Researcher: The target is immunity protein 53 of a polymorphic toxin system from Chitinophaga, possibly just one domain of it: MMKVFYCDYNTNNSIASDEPVQMTLMEALQSFHDITEFEDNFWGLVAPGEGCLQFMNTGEDTWVADIPDKGKNGSHVKKCTFEESLDLVKEVYNQGGLVVPRDWEFEKW

The starting design is an 80-residue minibinder: MTKKELRNEIARKARKQVRALFKANPDEYPFSSDEPSIYDIDVTVEVDGKKYPVRVTANASSPLAIEAHISDFDESLLDQ

Computed backbone of the complex, before any changes:
Amino acid sequence: MMKVFYCDYNTNNSIASDEPVQMTLMEALQSFHDITEFEDNFWGLVAPGEGCLQFMNTGEDTWVADIPDKGKNGSHVKKCTFEESLDLVKEVYNQGGLVVPRDWEFEKW
Amino acid sequence: MTKKELRNEIARKARKQVRALFKANPDEYPFSSDEPSIYDIDVTVEVDGKKYPVRVTANASSPLAIEAHISDFDESLLDQ
């Protein structure tokens, strides 16, 4: 359904960012649940139509959601709990695509 | 600190330096929203006053959340 990539620097569990794997919603959520709370660990997806939504752990239950926007040379970002991060993934799968939420900050590159 | 812990700390600091480099130099390290960009970067990190030169291979769709691994490193430096 959507392509997924991730890296867990604590366990060495990974799917390379340049070789993402097609996953159902259930498989995607399970793979995100399996990522340990280790700084710089990340999980991401590639949505249909040129979208990337990714999450980087910054410590414990704090993740930064990141939607890169090449056209604006920056990222739309939001601090999320793990549960909020899973809810965002569910939303993307349910919509069949990625829509940048309007209340996210923009971080210029 | 064990060797494993030291290697993890070196890698963490190297990733932070690479991330900062990408953010400071967007014209030199462009990114695509469709697929990740791959860069090889030499950095020197410092842990407890000792310097560790490393090569990092970074694979990323943005300068914020990056896949970065040490791809070349003198392991003998861990024996201190």

How does it sit?

Modeller: These structures and outcomes are all computed predictions, with no binding measurements behind them. The binder's first helix offers R15 and R19 to target D40. Its loop from S62 to I66 lies across target Q54, D66 and W109, and its third strand meets target Y9, S17 and F42.

Researcher: Binder H69, in that third strand, rests against target Y9. What does H69Q do?

Modeller: The variant scores level with the start and is not kept. Glutamine only grazes target C7 and Y9, so the histidine ring seems dispensable.

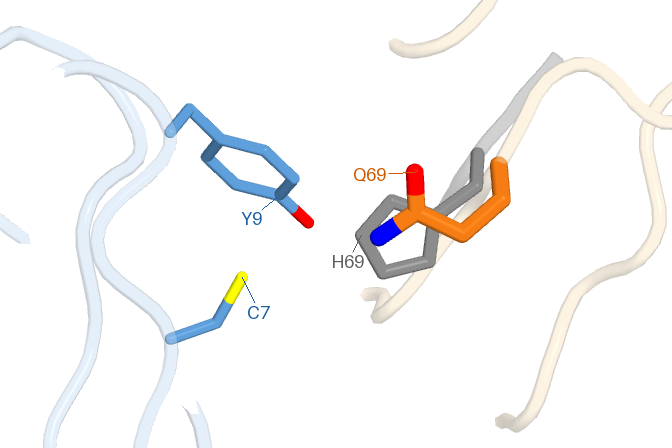
H69Q beside target C7 and Y9, with the old side chain gray, the new one orange and target residues blue. Each close-up shows one of several predicted models, with close polar atoms joined by dashes; the text follows the consensus of the predictions, so the two can differ.

Researcher: And P30D, at a loop proline with no lasting target contact?

Modeller: Predicted binding is unchanged. Aspartate finds no partner either, and the proline stays.

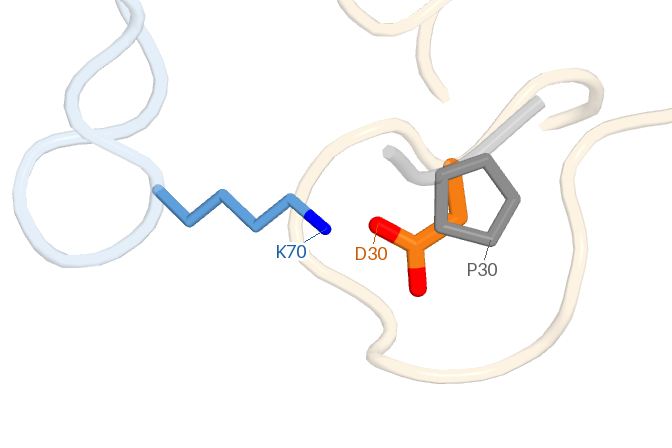
P30D with target K70.

Researcher: Binder R19 forms a salt bridge with target D40, while E67 hydrogen-bonds to the backbone and side chain of target S17 and touches F42. What about R19I/E67K?

Modeller: It is far less likely to bind, by the model, which cannot place it reliably. Removing one charge and reversing another could each be responsible.

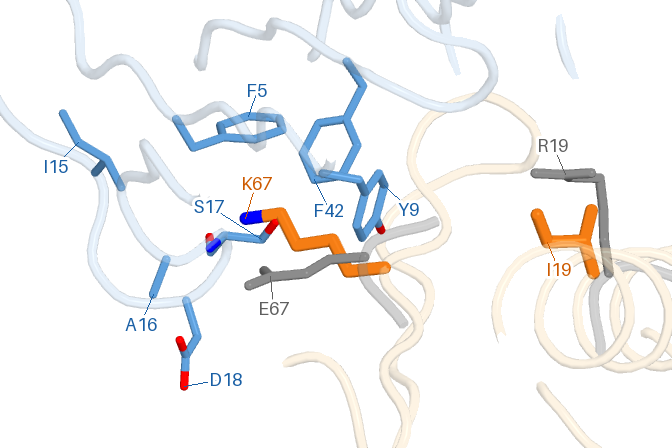
R19I/E67K laid onto the earlier pose, with target Y9, S17, D18 and F42.

Researcher: R12K/I38T changes a helix residue that skims target E39 and D40, and a strand residue that skims target D18.

Modeller: It scores about the same, so the start stands. Lysine forms a salt bridge with target E39 and threonine makes no lasting contact, with no net benefit.

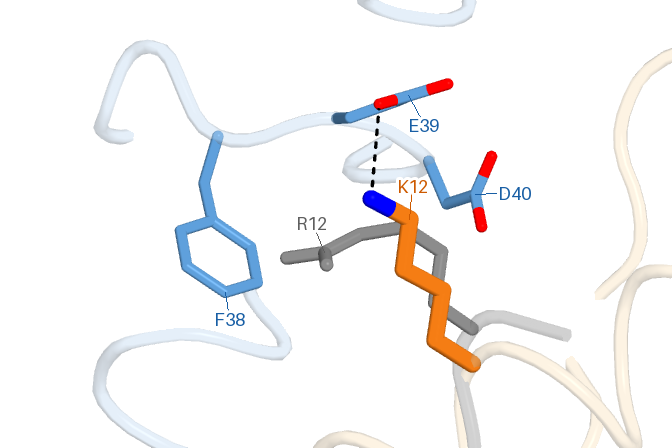
R12K near target F38, E39 and D40.

Researcher: Binder A65, in the loop, touches target Q54. How does A65L fare?

Modeller: The modelled interaction gets stronger, making this the best design so far. Leucine also reaches target F42, F55 and M56. It probably fills a hydrophobic space that alanine left open, outweighing the loss of binder S62's hydrogen bond to Q54.

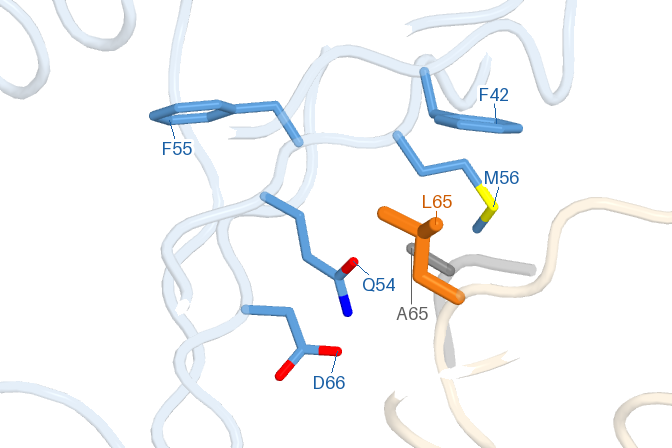
A65L among target F42, Q54, F55 and M56.

Researcher: Next is R15Y/K23N/I38A/E67D. Binder R15 contacts target Y9 and pairs with D40, K23 pairs with target E107, I38 has no stable partner, and E67 holds target S17.

Modeller: This is predicted to weaken binding severely, and no dependable pose emerges. Removing positive charges that face target acids is a plausible cause, but no substitution is isolated here.

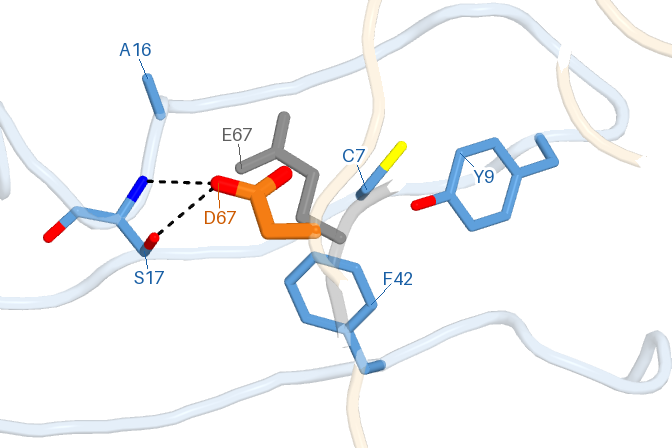
E67D with target Y9, S17 and F42.

Researcher: What about L65I, where the leucine sits against target F42, Q54, F55 and M56?

Modeller: It scores above the leucine version and is carried forward. Isoleucine keeps those neighbours and adds target D66. Binder S62 regains its bond to Q54, and binder N59 now hydrogen-bonds to target D18. Branching nearer the backbone may seat the loop better.

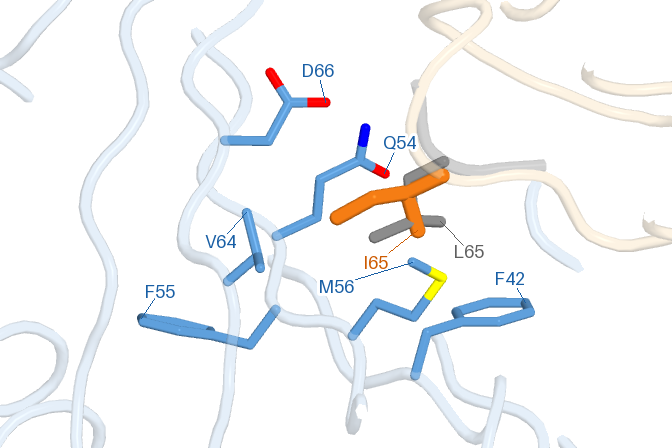
L65I with target F42, Q54, M56 and D66.

Researcher: Take R12T/S32R/S62A/I66V. Binder R12 brushes target E39 and D40, and S32 brushes K70. S62 hydrogen-bonds to target Q54 and D66 and touches P68 and W109, while I66 makes a backbone bond to target Y9.

Modeller: The modelled interaction gets weaker. Valine preserves the backbone bond, threonine only grazes D40, and the new arginine finds no partner. Alanine cannot make the serine's side-chain bonds, which is one possible cause among these changes.

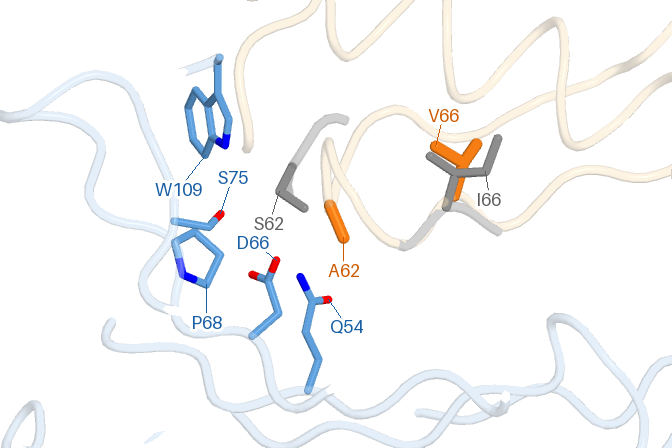
S62A/I66V with target Q54, D66, P68 and W109.

Researcher: And E67L alone, replacing the glutamate bonded to target S17?

Modeller: It scores far below the best design so far. Leucine touches target C7 and F42, but the S17 bonds are gone. Hydrophobic contact apparently cannot replace a carboxylate accepting hydrogen bonds there.

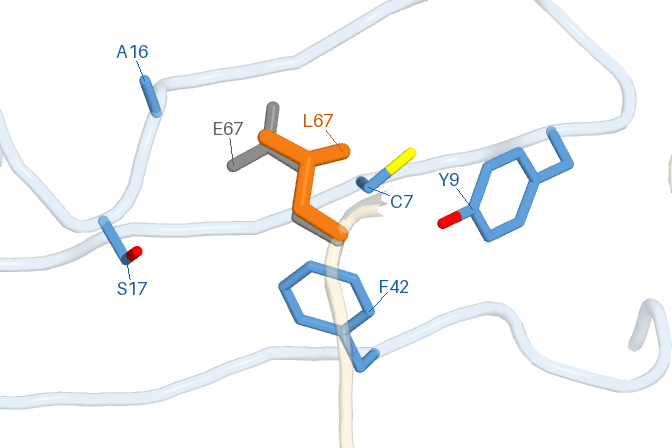
E67L with target C7, S17 and F42.

Researcher: N8L/E67L pairs that substitution with one at a helix asparagine lightly touching target Y9 and F38.

Modeller: Predicted binding again drops sharply. Binder L8 merely skims target Y9 and N10, and a new bond from binder S61 to target Q54 does not compensate. The missing S17 bonds remain the likely cause.

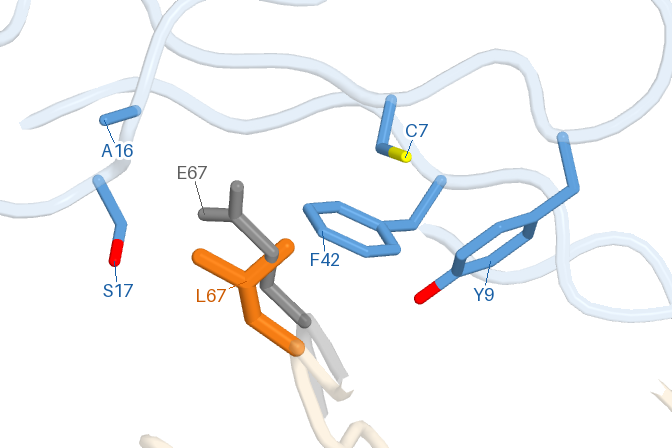
E67L in this variant, with target C7, S17 and F42.

Researcher: Binder P63 lies against target W109. What happens with P63L?

Modeller: The variant is less likely to bind, by the model. Leucine still meets W109, but contacts shift elsewhere: binder K23 loses target E107, and N59 trades target D18 for S17. Proline's rigidity may help position the loop.

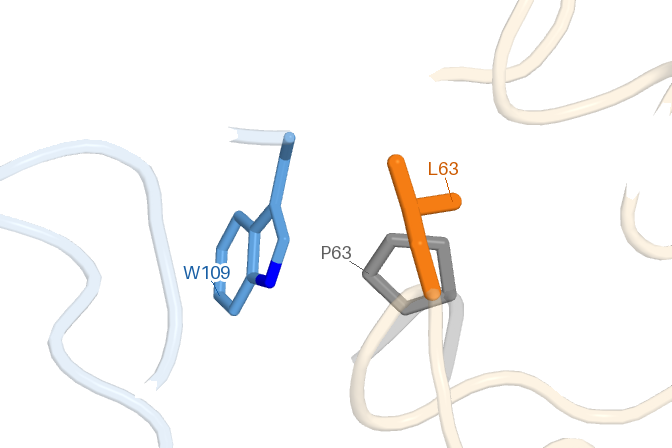
P63L beside target W109.

Researcher: How about N59M? That second-strand asparagine touches and hydrogen-bonds to target D18.

Modeller: It is predicted to strengthen binding and becomes the best design so far. Methionine lies against D18 without the hydrogen bond, and binder P36 gains contact with target S17. Covering this surface may matter more than the polar bond.

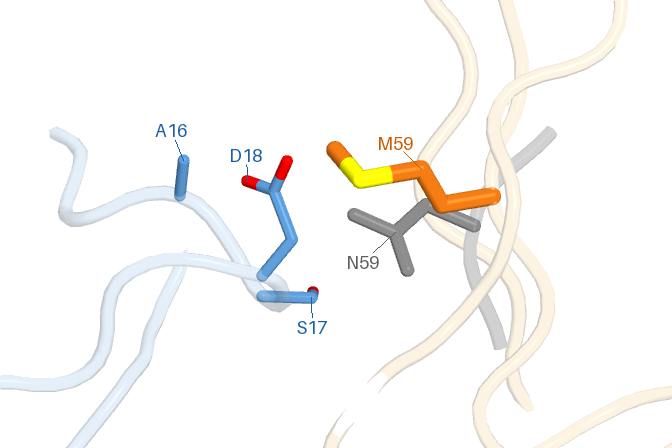
N59M with target A16, S17 and D18.

Researcher: Binder D34, in a loop, sits near the like charge of target E50. What does D34S do?

Modeller: The modelled interaction holds steady, so it is not adopted. Serine hydrogen-bonds to E50 and binder P26 meets target W109, yet removing the apparent repulsion brings no clear gain.

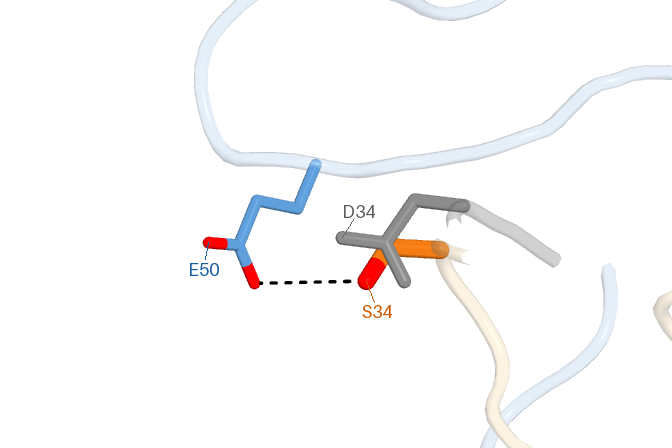
D34S near target E50, with the old binder laid onto the new pose.

Researcher: N8Q/P26V/S33A/D34S includes that substitution. Binder N8 grazes target F38, P26 has no regular partner, and S33 grazes target E50.

Modeller: This variant scores above the best design so far and replaces it. Valine settles against target W109, alanine against C52, and serine bonds to E50, while glutamine makes only light contacts. The added nonpolar packing may help. D34S alone was not enough, and the others cannot be credited separately.

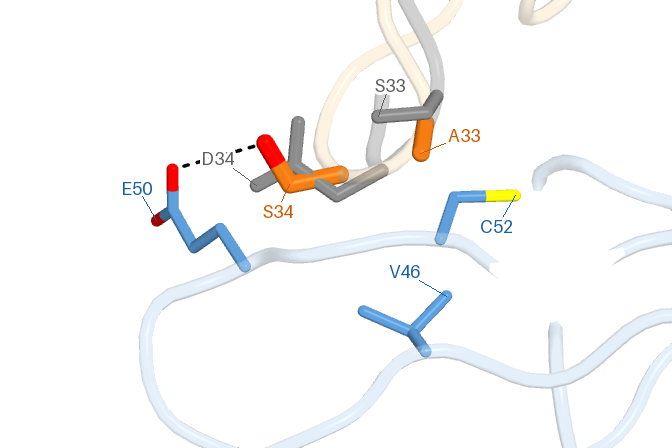
S33A/D34S with target V46, E50 and C52.

Researcher: What of E67I, with the glutamate still bonded to target S17?

Modeller: The modelled interaction gets much weaker. Isoleucine touches target S17 and F42, but like leucine its side chain cannot hydrogen-bond, which probably explains the drop.

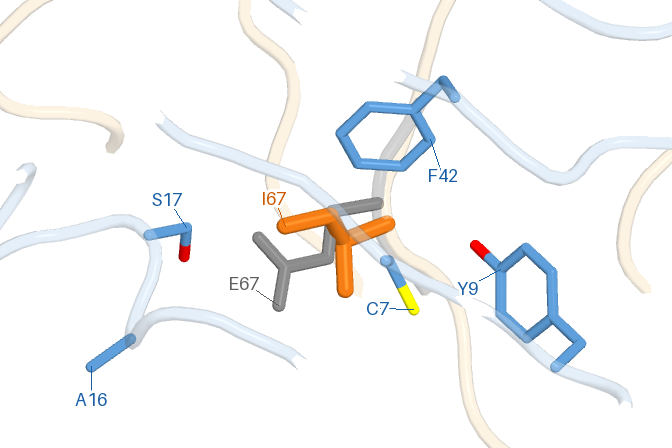
E67I with target S17 and F42.

Researcher: In R19Q/L64R, binder R19 starts out paired with target D40, and L64 rests on target D66, S75 and E107.

Modeller: It is predicted to weaken binding. Glutamine loses D40. Binder R64 touches target V64 and D66 and forms a salt bridge with E107, and binder K16 picks up target E39 and D40. These new pairs may not replace R19's, or arginine may be too bulky for the loop.

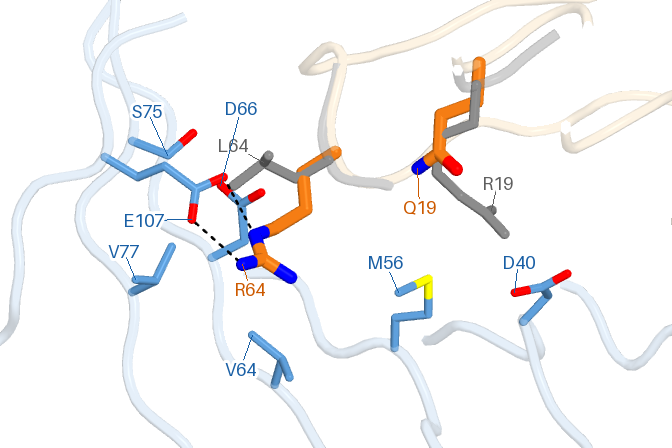
R19Q/L64R with target D40, V64, D66 and E107.

Researcher: And R15K, at the arginine that touches target Y9 and pairs with D40?

Modeller: It scores below the best design so far. Lysine keeps the same partners, so the contacts do not explain it. Arginine's flat, broad guanidinium group may simply fit better.

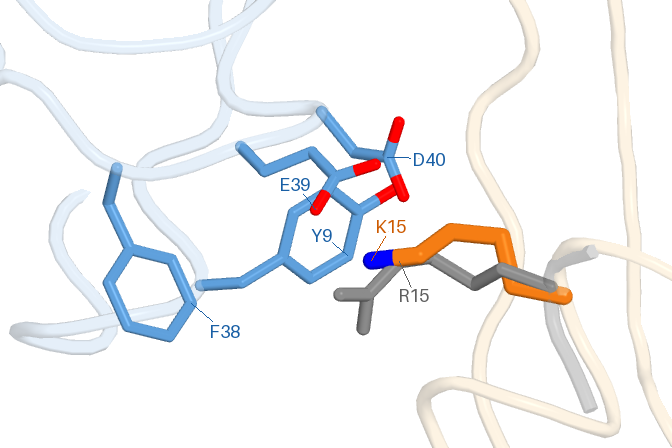
R15K with target Y9 and D40.

Researcher: L64G/I66P replaces the loop leucine lying on target D66, S75 and E107, and the isoleucine whose backbone bonds to target Y9.

Modeller: It is far more likely to bind, by the model, and is carried forward. Glycine only skims D66, proline skims Y9 and F42 without that backbone bond, and binder S62 loses target D66 and W109. Meanwhile, binder R12 pairs with target E39, and R19 reaches M56. Local contacts do not explain so large a gain. Glycine's freedom and proline's constraint may together favor a better loop shape.

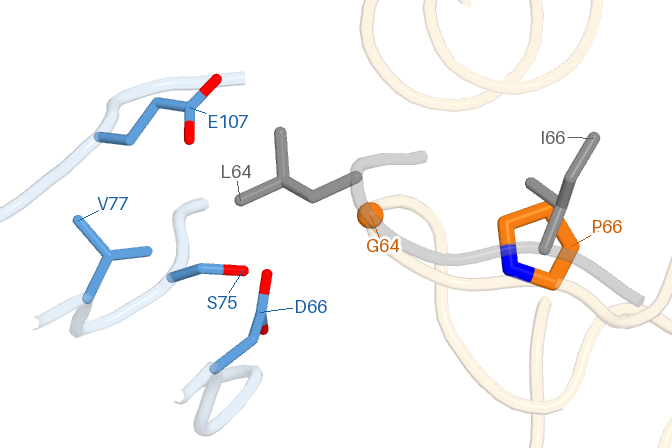
L64G/I66P with target D66, S75, V77 and E107.

Researcher: What about E67D alone, shortening the acid that bonds to target S17 and touches F42?

Modeller: Predicted binding is essentially unchanged, and glutamate stays. Aspartate preserves the S17 bonds, suggesting that the carboxylate matters more than its reach. The earlier collapse with E67D therefore probably came from its companion substitutions, although the background design differed.

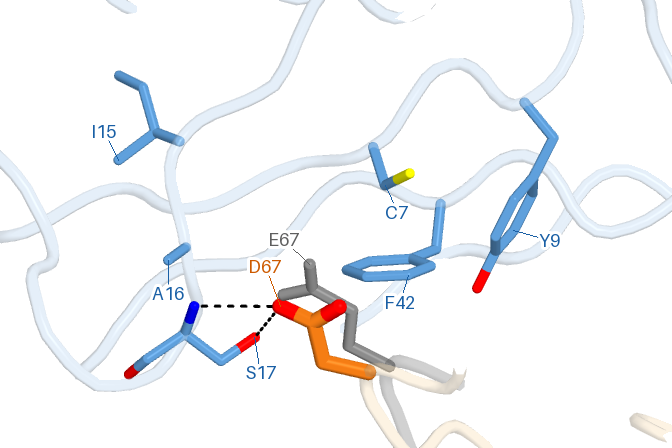
E67D with target A16, S17 and F42.

Researcher: Which design is best overall?

Modeller: The one carrying N8Q/P26V/S33A/D34S/N59M/L64G/A65I/I66P. It scores far above the start, with a confidently predicted interface: MTKKELRQEIARKARKQVRALFKANVDEYPFSASEPSIYDIDVTVEVDGKKYPVRVTAMASSPGIPEAHISDFDESLLDQ

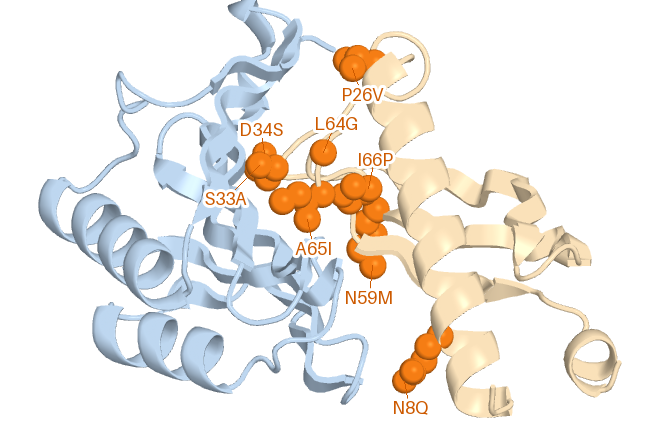
The final complex, with the target pale blue, the binder pale orange and side chains that differ from the start as orange spheres.

Researcher: So what does this target want from a binder?

Modeller: The predictions favor an acid at binder position 67 to hydrogen-bond with target S17, and a branched hydrophobe at 65, preferably isoleucine, against target F42, F55 and M56. They favor a basic helix facing target E39, D40 and E107, with the clearest evidence for arginine at 15 and less direct support for R19 and K23.

In the binder's loop, they favor proline at 63 against target W109, glycine at 64 together with proline at 66, and tentatively serine at 62 for target Q54. Methionine suits position 59 beside target D18, and V26 and A33 may add useful packing around target W109 and C52.

Avoid hydrophobic side chains at 67 and stripping arginines from the helix face opposite target D40. An extra salt bridge or hydrogen bond does not by itself promise stronger predicted binding.